# Editing a minibinder against a death-on-curing family toxin

The binder covered a mostly helical surface of its target, a type II toxin-antitoxin system death-on-curing family toxin from Actinomycetota. This surface had a hydrophobic centre, charged edges and a loop with backbone available for hydrogen bonding.

Target sequence: MIKLNVRDVLSLYKIVCSATGGISEIRDIGALESAIYHSYASFEGKDLYETIEEKASRHAYGIIRNHPFLDGNKRTGLFVMLVFLELNGIELKFSQSELVALGTNIAKGTVDSRHIEKWIIRHKEKK

Starting binder sequence: PLSPREQLVERMVEHGLPLLRASDDDDDDDDDDDDIYNDPEFIERKREILRNELRKFLKYLEQ

Here is the predicted structure of the unmutated complex.
């Protein structure tokens, strides 16, 4: 499994900001670290989030909910999730409106990590 | 045909581009003027920036 550390996520954040013209400024680096480390957390030698889909869901959820960046938290959290899935061989197909709705619902607090995981599974490209 | 690495880059670009068009953390009304975002030259410039940065990102991860 290919993992993303804090530095990798910051690189992705800067990519998003350079393309959108947003301010690439961190509001709370500890909030970012917490979101990323939690995605790989284990208890008694066993991962809390075992599958690629579960870990990807925690990346999006943690980044968006912890609000580590001054701007671009929704788009960065979603982009990190999608990049993590691609790196680990999971291909999705979805519309822009579906993706935007997911991000908005995460930010509003109406969608949790399990919902994001189900969303990923529903949008997997068949092979 | 594209190499597996370039195919990966193109899929990441495809996923990223919709996020670059969407407002983040905004409660925008639908009446904004997005004429710049519809300019094909502007869209293609964003696609190229994203592609180049993702190539660098993947190269860095492999180290």
């Amino acid at each position: 499994m290919i993992k993303l550390n804090v530095r990798d996520v910051l690189s992705l954040y800067k990519i998003v900001c350079s393309a959108t013209g947003g301010i690439s400024e961190i509001r709370d680096i500890g909030a970012l670290e917490s979101a990323i480390y939690h995605s790989y957390a284990s208890f008694e030698g066993k991962d809390l989030y075992e599958t690629i889909e579960e870990k990807a869901s925690r990346h999006a959820y943690g980044i968006i909910r912890n609000h580590p960046f001054l701007d671009g938290n929704k788009r960065t959290g979603l982009f990190v999730m999608l990049v993590f899935l691609e790196l680990n061989g999971i291909e999705l197909k979805f519309s822009q409106s579906e993706l935007v709705a997911l991000g908005t619902n995460i930010a509003k607090g109406t969608v949790d990590s399990r919902h994001i995981e189900k969303w990923i599974i529903r949008h997997k490209e068949k092979k | 045909p594209l190499s597996p690495r370039e195919q990966l880059v193109e899929r990441m670009v495809e996923h990223g581009l919709p996020l670059l068009r969407a407002s983040d953390d905004d409660d925008d009304d639908d009446d904004d003027d997005d004429d710049i975002y519809n300019d094909p030259e502007f869209i293609e410039r964003k696609r190229e920036i994203l592609r180049n940065e993702l190539r660098k990102f993947l190269k860095y991860l492999e180290q």

All structures and changes in binding described here were computed, not measured.

The binder's first helix lay across target Leu78, Phe79, Leu82 and Glu86. The following loop met the target from Asp71 to Arg75, and the third helix ran along target Arg7, Leu12 and Ile15. Each candidate carried one edit to the running best, initially the starting design, and was compared with it.

## H15Y

H15Y, in the first helix, was predicted to be harmless. Tyrosine kept histidine's packing against target Leu82, Glu86 and Phe94 and added hydrogen bonds to Glu86 and the Leu92 backbone. These brought no evident advantage, perhaps because exposed polar groups already bond well with water. Histidine stayed.

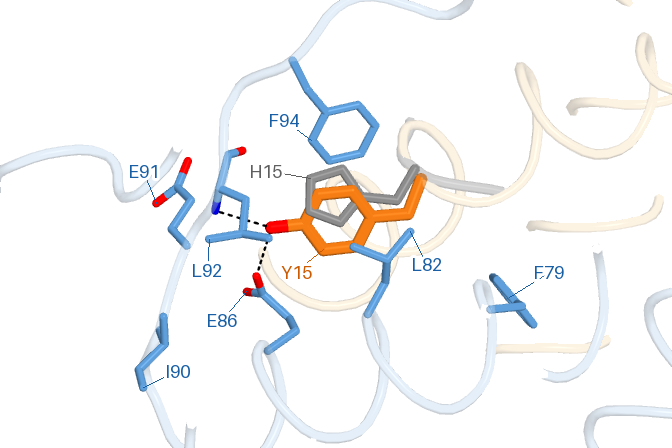
H15Y, with the old side chain in gray, the new one in orange, and target residues including Leu82, Glu86 and Phe94 in blue. Throughout, dashed lines are the polar contacts of just the one model drawn; some don't hold up in repeat predictions, and the text doesn't count them.

## L19W

The prediction for L19W was also neutral. Binder Leu19, in the first helix, touched target Leu78, Phe79 and Leu99, and tryptophan reached Arg75 and Gln96 as well. However, binder Met12 shifted its contacts and binder Ala22 lost its backbone hydrogen bond to target Arg75. Gains and losses may have cancelled, and leucine was retained.

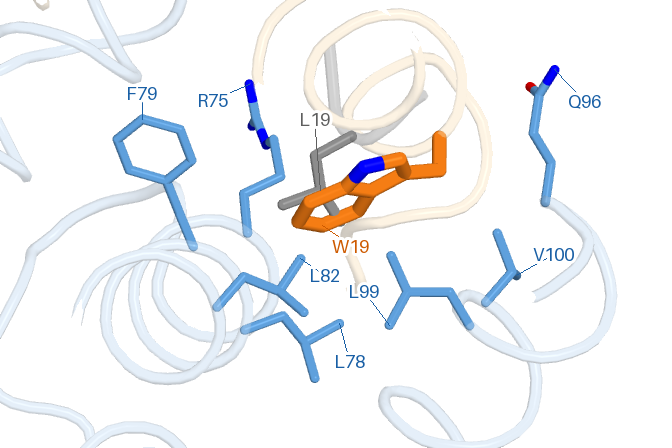
L19W among target Arg75, Leu78, Phe79, Gln96 and Leu99.

## I49T

In the third helix, I49T was predicted to make little difference. Isoleucine only grazed target Ser18, and threonine made no lasting contact, so there was probably little to lose. The starting design remained the running best.

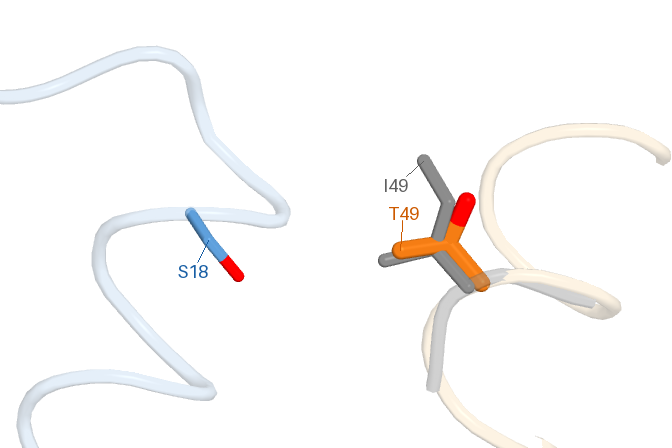
I49T beside target Ser18.

## A22V

The loop edit A22V was predicted to be helpful. Alanine had offered only a backbone hydrogen bond to target Arg75. Valine kept it and packed against target Arg75 and Val100, suggesting that its branched side chain filled space a methyl group could not reach.

Elsewhere, binder Arg21 met target Gln96, and binder Lys46 and Leu50 met target Ala19, while binder Pro18 lost its backbone bond to Gln96. This candidate became the running best.

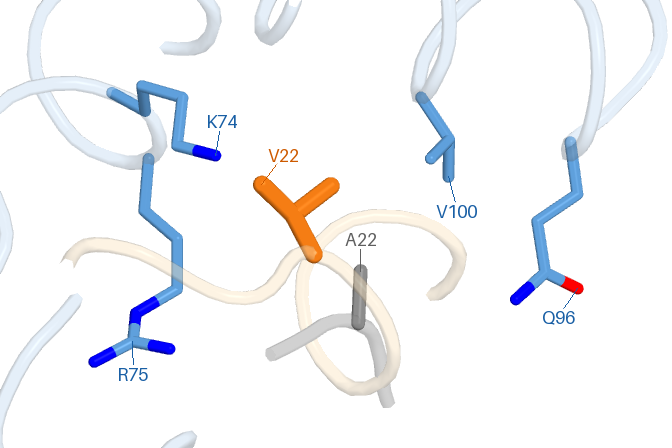
A22V with target Lys74, Arg75, Gln96 and Val100.

## L19F

L19F was predicted to be very harmful and was dropped. Phenylalanine preserved leucine's contacts with target Arg75, Leu78 and Phe79 and added Leu99, while binder Asp24 stopped packing against Arg75. The rigid ring may have disturbed the nearby loop, but the contacts did not explain so large a penalty.

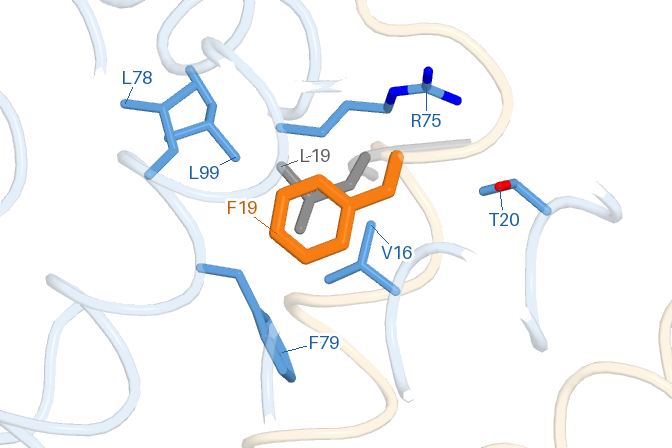
L19F among target Arg75, Leu78, Phe79 and Leu99.

## L54F

The calculations rated L54F, in the third helix, as strongly harmful. Leucine rested on target Phe79; phenylalanine touched both Phe79 and Ile15, and binder Met12 lost contact with target Glu86. Extra bulk might have changed how the helices sat on the target. Leucine stayed.

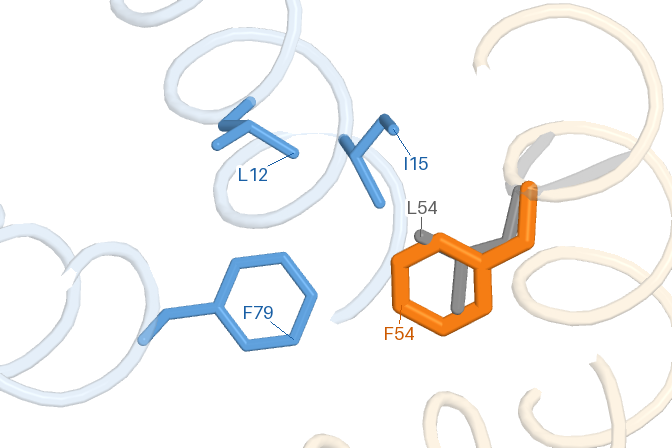
L54F near target Leu12, Ile15 and Phe79.

## D24E

D24E, in the loop, came out as helpful in the prediction. Aspartate had hydrogen-bonded to the target backbone from Gly72 through Arg75. Glutamate gave up the bond to Gly72, kept the others and added packing against target Asn73, while remaining near the like charge of target Asp71.

Backbone amides at the start of a helix are good partners for a carboxylate, and the extra methylene may have allowed a more comfortable approach. D24E joined A22V in the running best.

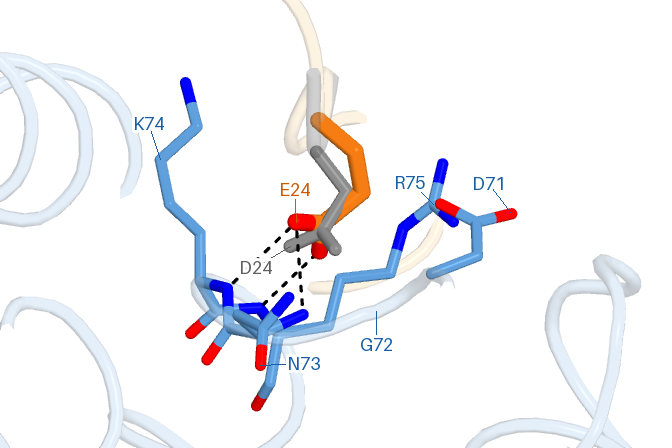
D24E beside the target segment from Asp71 to Arg75.

## V22F

V22F was predicted to be harmful. Phenylalanine retained valine's backbone bond and its packing against target Arg75, Leu78 and Val100, and also reached Lys74. With valine favored over both alanine and phenylalanine, this site seemed to suit an intermediate size. Valine was carried forward.

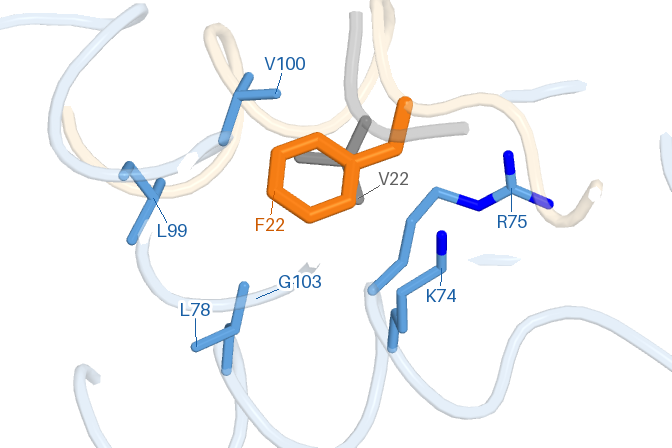
V22F among target Lys74, Arg75, Leu78 and Val100.

## H15S

The computed effect of H15S was harmless. Serine still touched target Leu82 but gave up histidine's packing against Glu86 and Phe94, along with the hydrogen bond to Glu86 present in the running best. Those interactions apparently contributed little overall. With no gain, the edit was set aside.

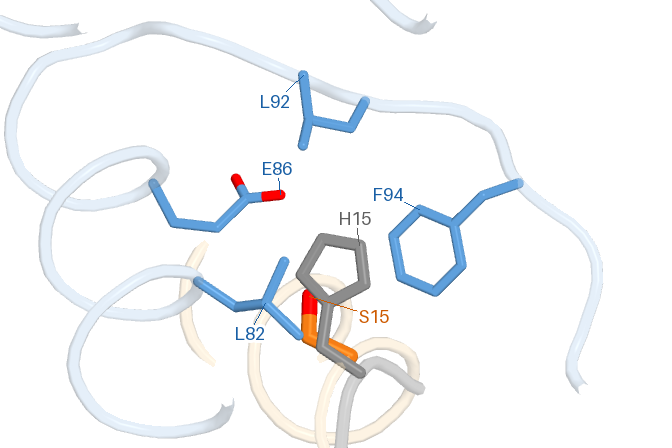
H15S with target Leu82, Glu86, Leu92 and Phe94.

## K46R

K46R, in the third helix, was predicted to be neutral and was not kept. Both long, positive side chains packed against target Ala19 and hydrogen-bonded to its backbone, so they appeared to do the same job.

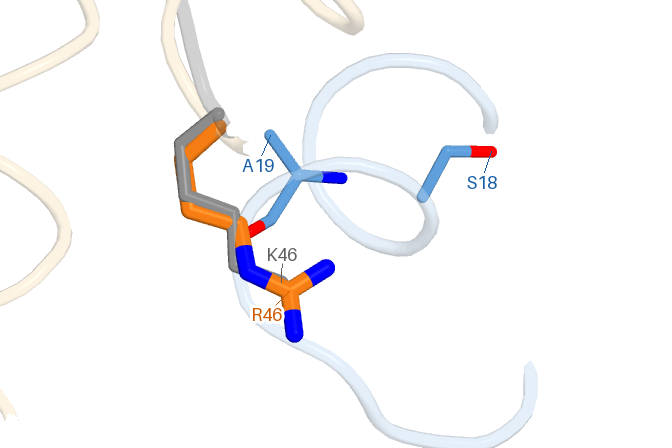
K46R beside target Ser18 and Ala19.

## L19W alongside A22V and D24E

Made on the running best that now held Val22 and Glu24, L19W was predicted to be harmful. Leucine had packed against target Arg75, Leu78 and Phe79 and bonded to Arg75 through its backbone. Tryptophan merely brushed target Thr20 and Gln96, and binder His15 lost its hold on target Glu86.

The same edit had been harmless earlier, so the altered loop may have left less freedom to accommodate a large ring. Leucine was retained.

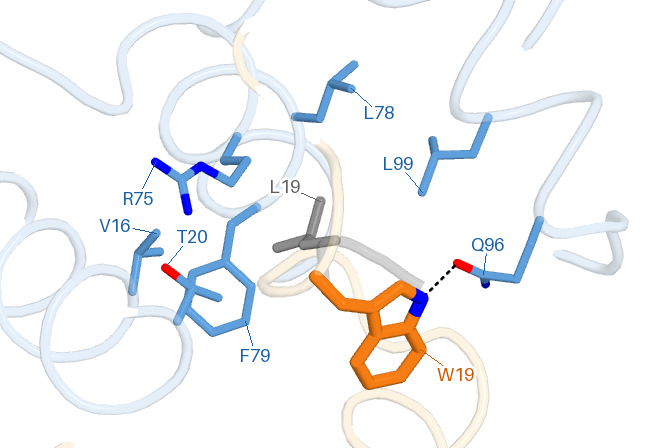
L19W with target Thr20, Arg75, Leu78, Phe79 and Gln96.

## L50V

A severely harmful effect was predicted for L50V in the third helix. Valine kept leucine's contact with target Ala19 and added Ile15, but binder Phe57 lost Ile15 and binder Ile49 lost target Ser18. Valine branches close to the backbone and suits helices less well than leucine, which may have unsettled this face. The edit was discarded.

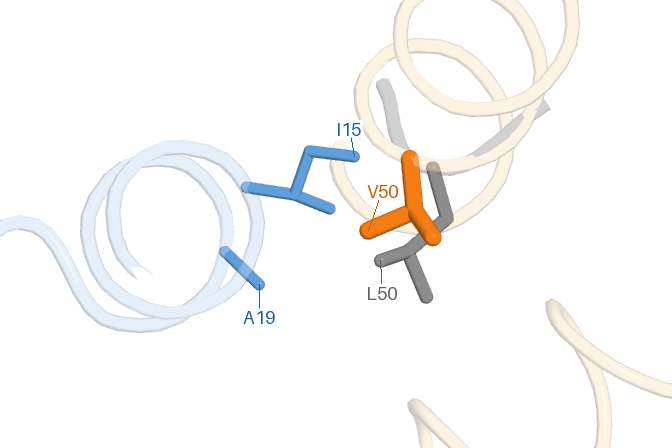
L50V near target Ile15 and Ala19.

## H15R

H15R was predicted to be harmless. Arginine kept histidine's packing partners, formed a salt bridge with target Glu86 and bonded to the target Leu92 backbone. As with tyrosine, added polar interactions here did not improve modelled binding, and histidine remained.

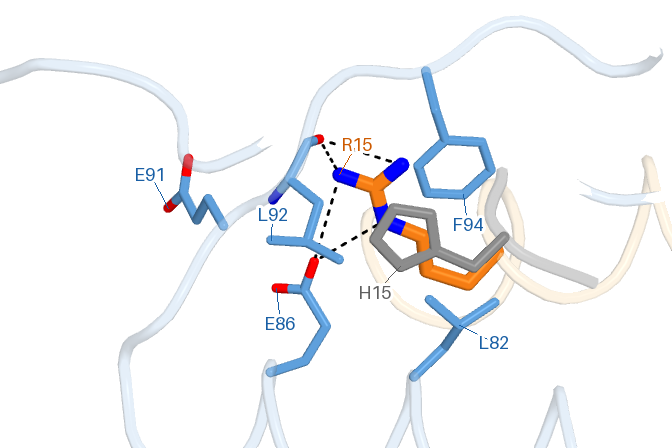
H15R with target Leu82, Glu86, Leu92 and Phe94.

## L20F

At the end of the first helix, L20F was predicted to be harmful. Leucine touched target Thr20, and phenylalanine added Ala19. Meanwhile, binder Ile49 and Phe57 lost target Ser18 and Ile15, respectively, suggesting that the ring nudged the third helix. The running best was unchanged.

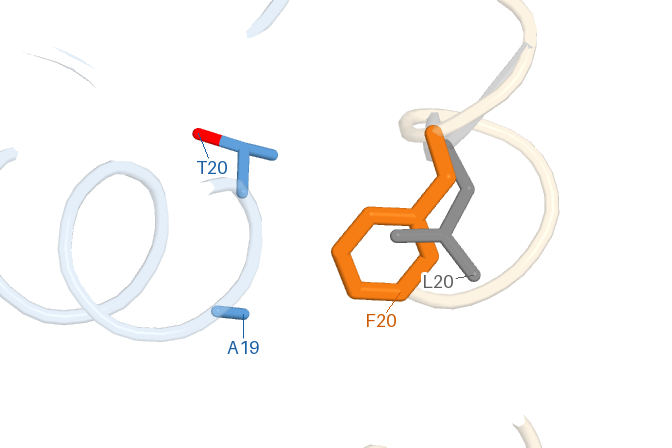
L20F beside target Ala19 and Thr20.

## L20S

The prediction for L20S was harmful too. Serine lost leucine's contact with target Thr20, and binder Lys46 stopped packing against target Ala19. Leucine stayed, seemingly supplying hydrophobic reach that serine lacked without the bulk of a ring.

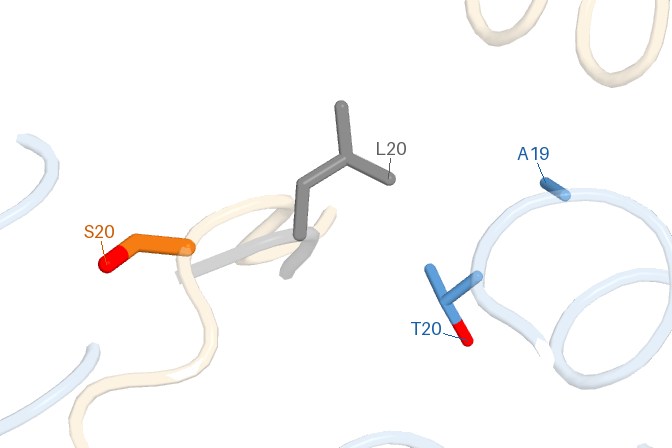
L20S beside target Ala19 and Thr20.

## Y60R

Y60R, near the end of the third helix, was computed to be harmless. Tyrosine had packed against and hydrogen-bonded to target Arg7, whereas arginine found no stable partner. This peripheral contact appeared dispensable, but the edit offered no gain and was not adopted.

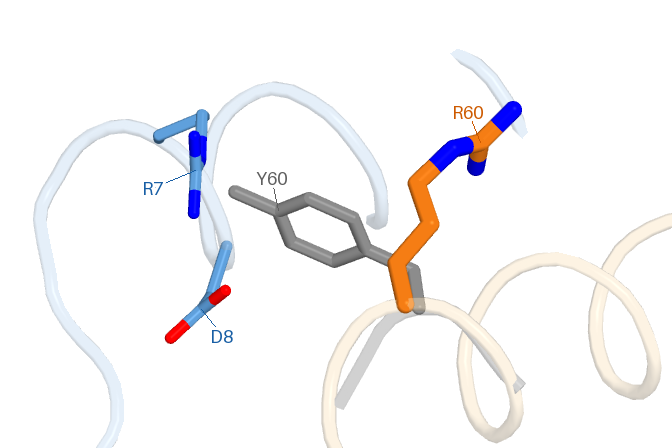
Y60R near target Arg7 and Asp8.

## P18S

P18S, in the first helix, was predicted to be helpful. Proline had packed against target Gln96, while serine only skimmed Phe94, Gln96 and Leu99. New contacts arose elsewhere: binder His15 reached target Phe79, binder Arg21 hydrogen-bonded to target Gln96, and binder Asp26 formed a salt bridge with target Lys74. Binder Met12 lost target Leu87.

Proline restricts the backbone and lacks an amide hydrogen, so replacing it may have let the helix and loop settle more favorably. This candidate became the running best.

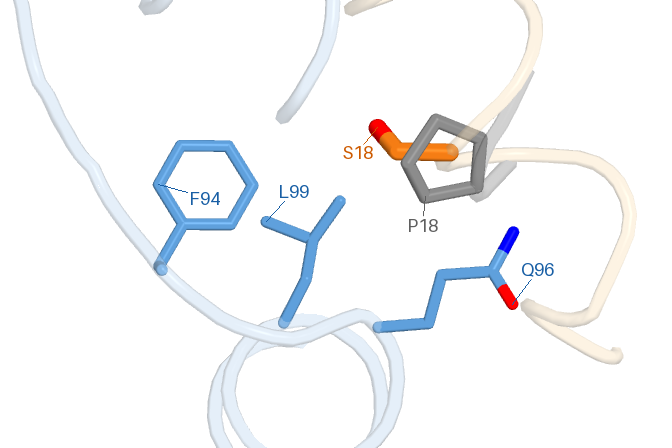
P18S with target Phe94, Gln96 and Leu99.

## F57N

The third-helix edit F57N was predicted to be harmful. Phenylalanine had spread across target Asp8, Ser11, Leu12 and Ile15, whereas asparagine reached only Ile15. Binder Leu54 and Leu61 also lost target Phe79 and Leu87, respectively. New contacts from binder Met12 and Tyr60 apparently could not make up for the lost hydrophobic cover, and phenylalanine stayed.

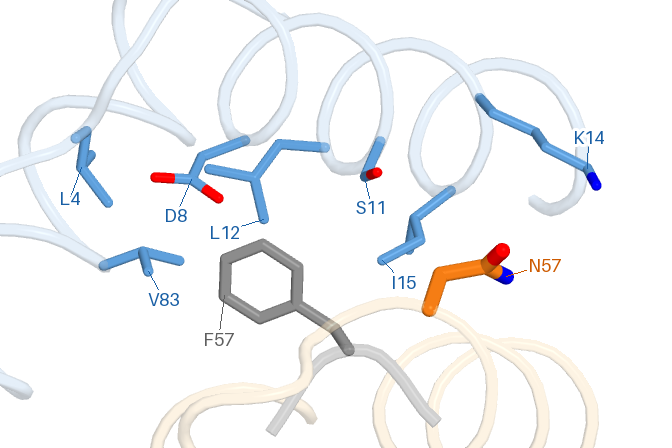
F57N among target Asp8, Ser11, Leu12 and Ile15.

## M12L

M12L, in the first helix, was neutral in the prediction. Leucine, similar to methionine in size and hydrophobicity, made the same contacts with target Val83 and Glu86. The salt bridge from binder Asp26 to target Lys74 disappeared without an evident net cost. The edit was not carried forward.

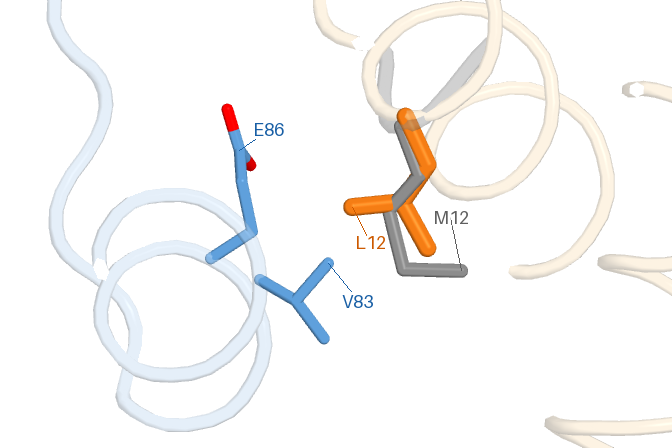
M12L beside target Val83 and Glu86.

## The final design: P18S, A22V and D24E

The best design overall combined P18S, A22V and D24E. It was predicted to bind far better than the starting design, with a confidently modelled interface.

Final binder sequence: PLSPREQLVERMVEHGLSLLRVSEDDDDDDDDDDDIYNDPEFIERKREILRNELRKFLKYLEQ

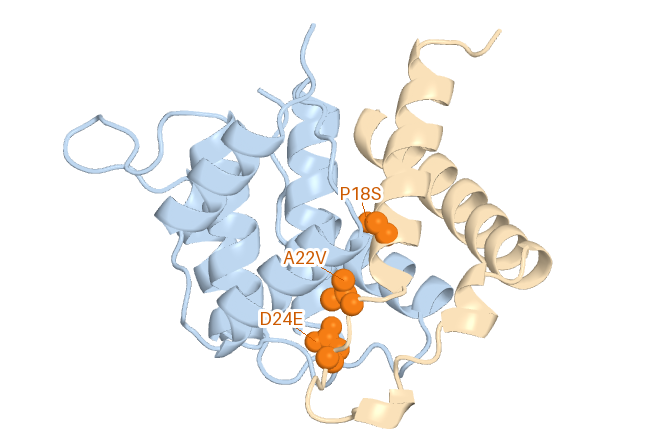
The final complex, with the target in pale blue, the binder in pale orange, and the side chains changed by P18S, A22V and D24E as orange spheres.

## What the predictions favored

Against this target, the predictions favored a binder loop fitted closely around target Arg75. That meant a modest hydrophobic side chain, valine, at binder position 22, and glutamate at 24 to meet the target backbone. Just before the loop, serine was preferred to proline at 18, possibly for backbone reasons.

The binder's hydrophobic contact appeared to rest on leucines at 19, 20, 50 and 54 and the aromatic ring at 57. Binder positions 12, 15, 46, 49 and 60 tolerated the substitutions tried, and extra polar bonds from position 15 earned nothing.

The predictions argued against small polar residues at binder positions 20 and 57, and against valine at 50. They also disfavored phenylalanine at 19, 20, 22 and 54, and tryptophan at 19 once the loop had changed. Each of those phenylalanines touched more of the target yet was predicted to bind worse, so these sites were better served by aliphatic side chains of moderate size.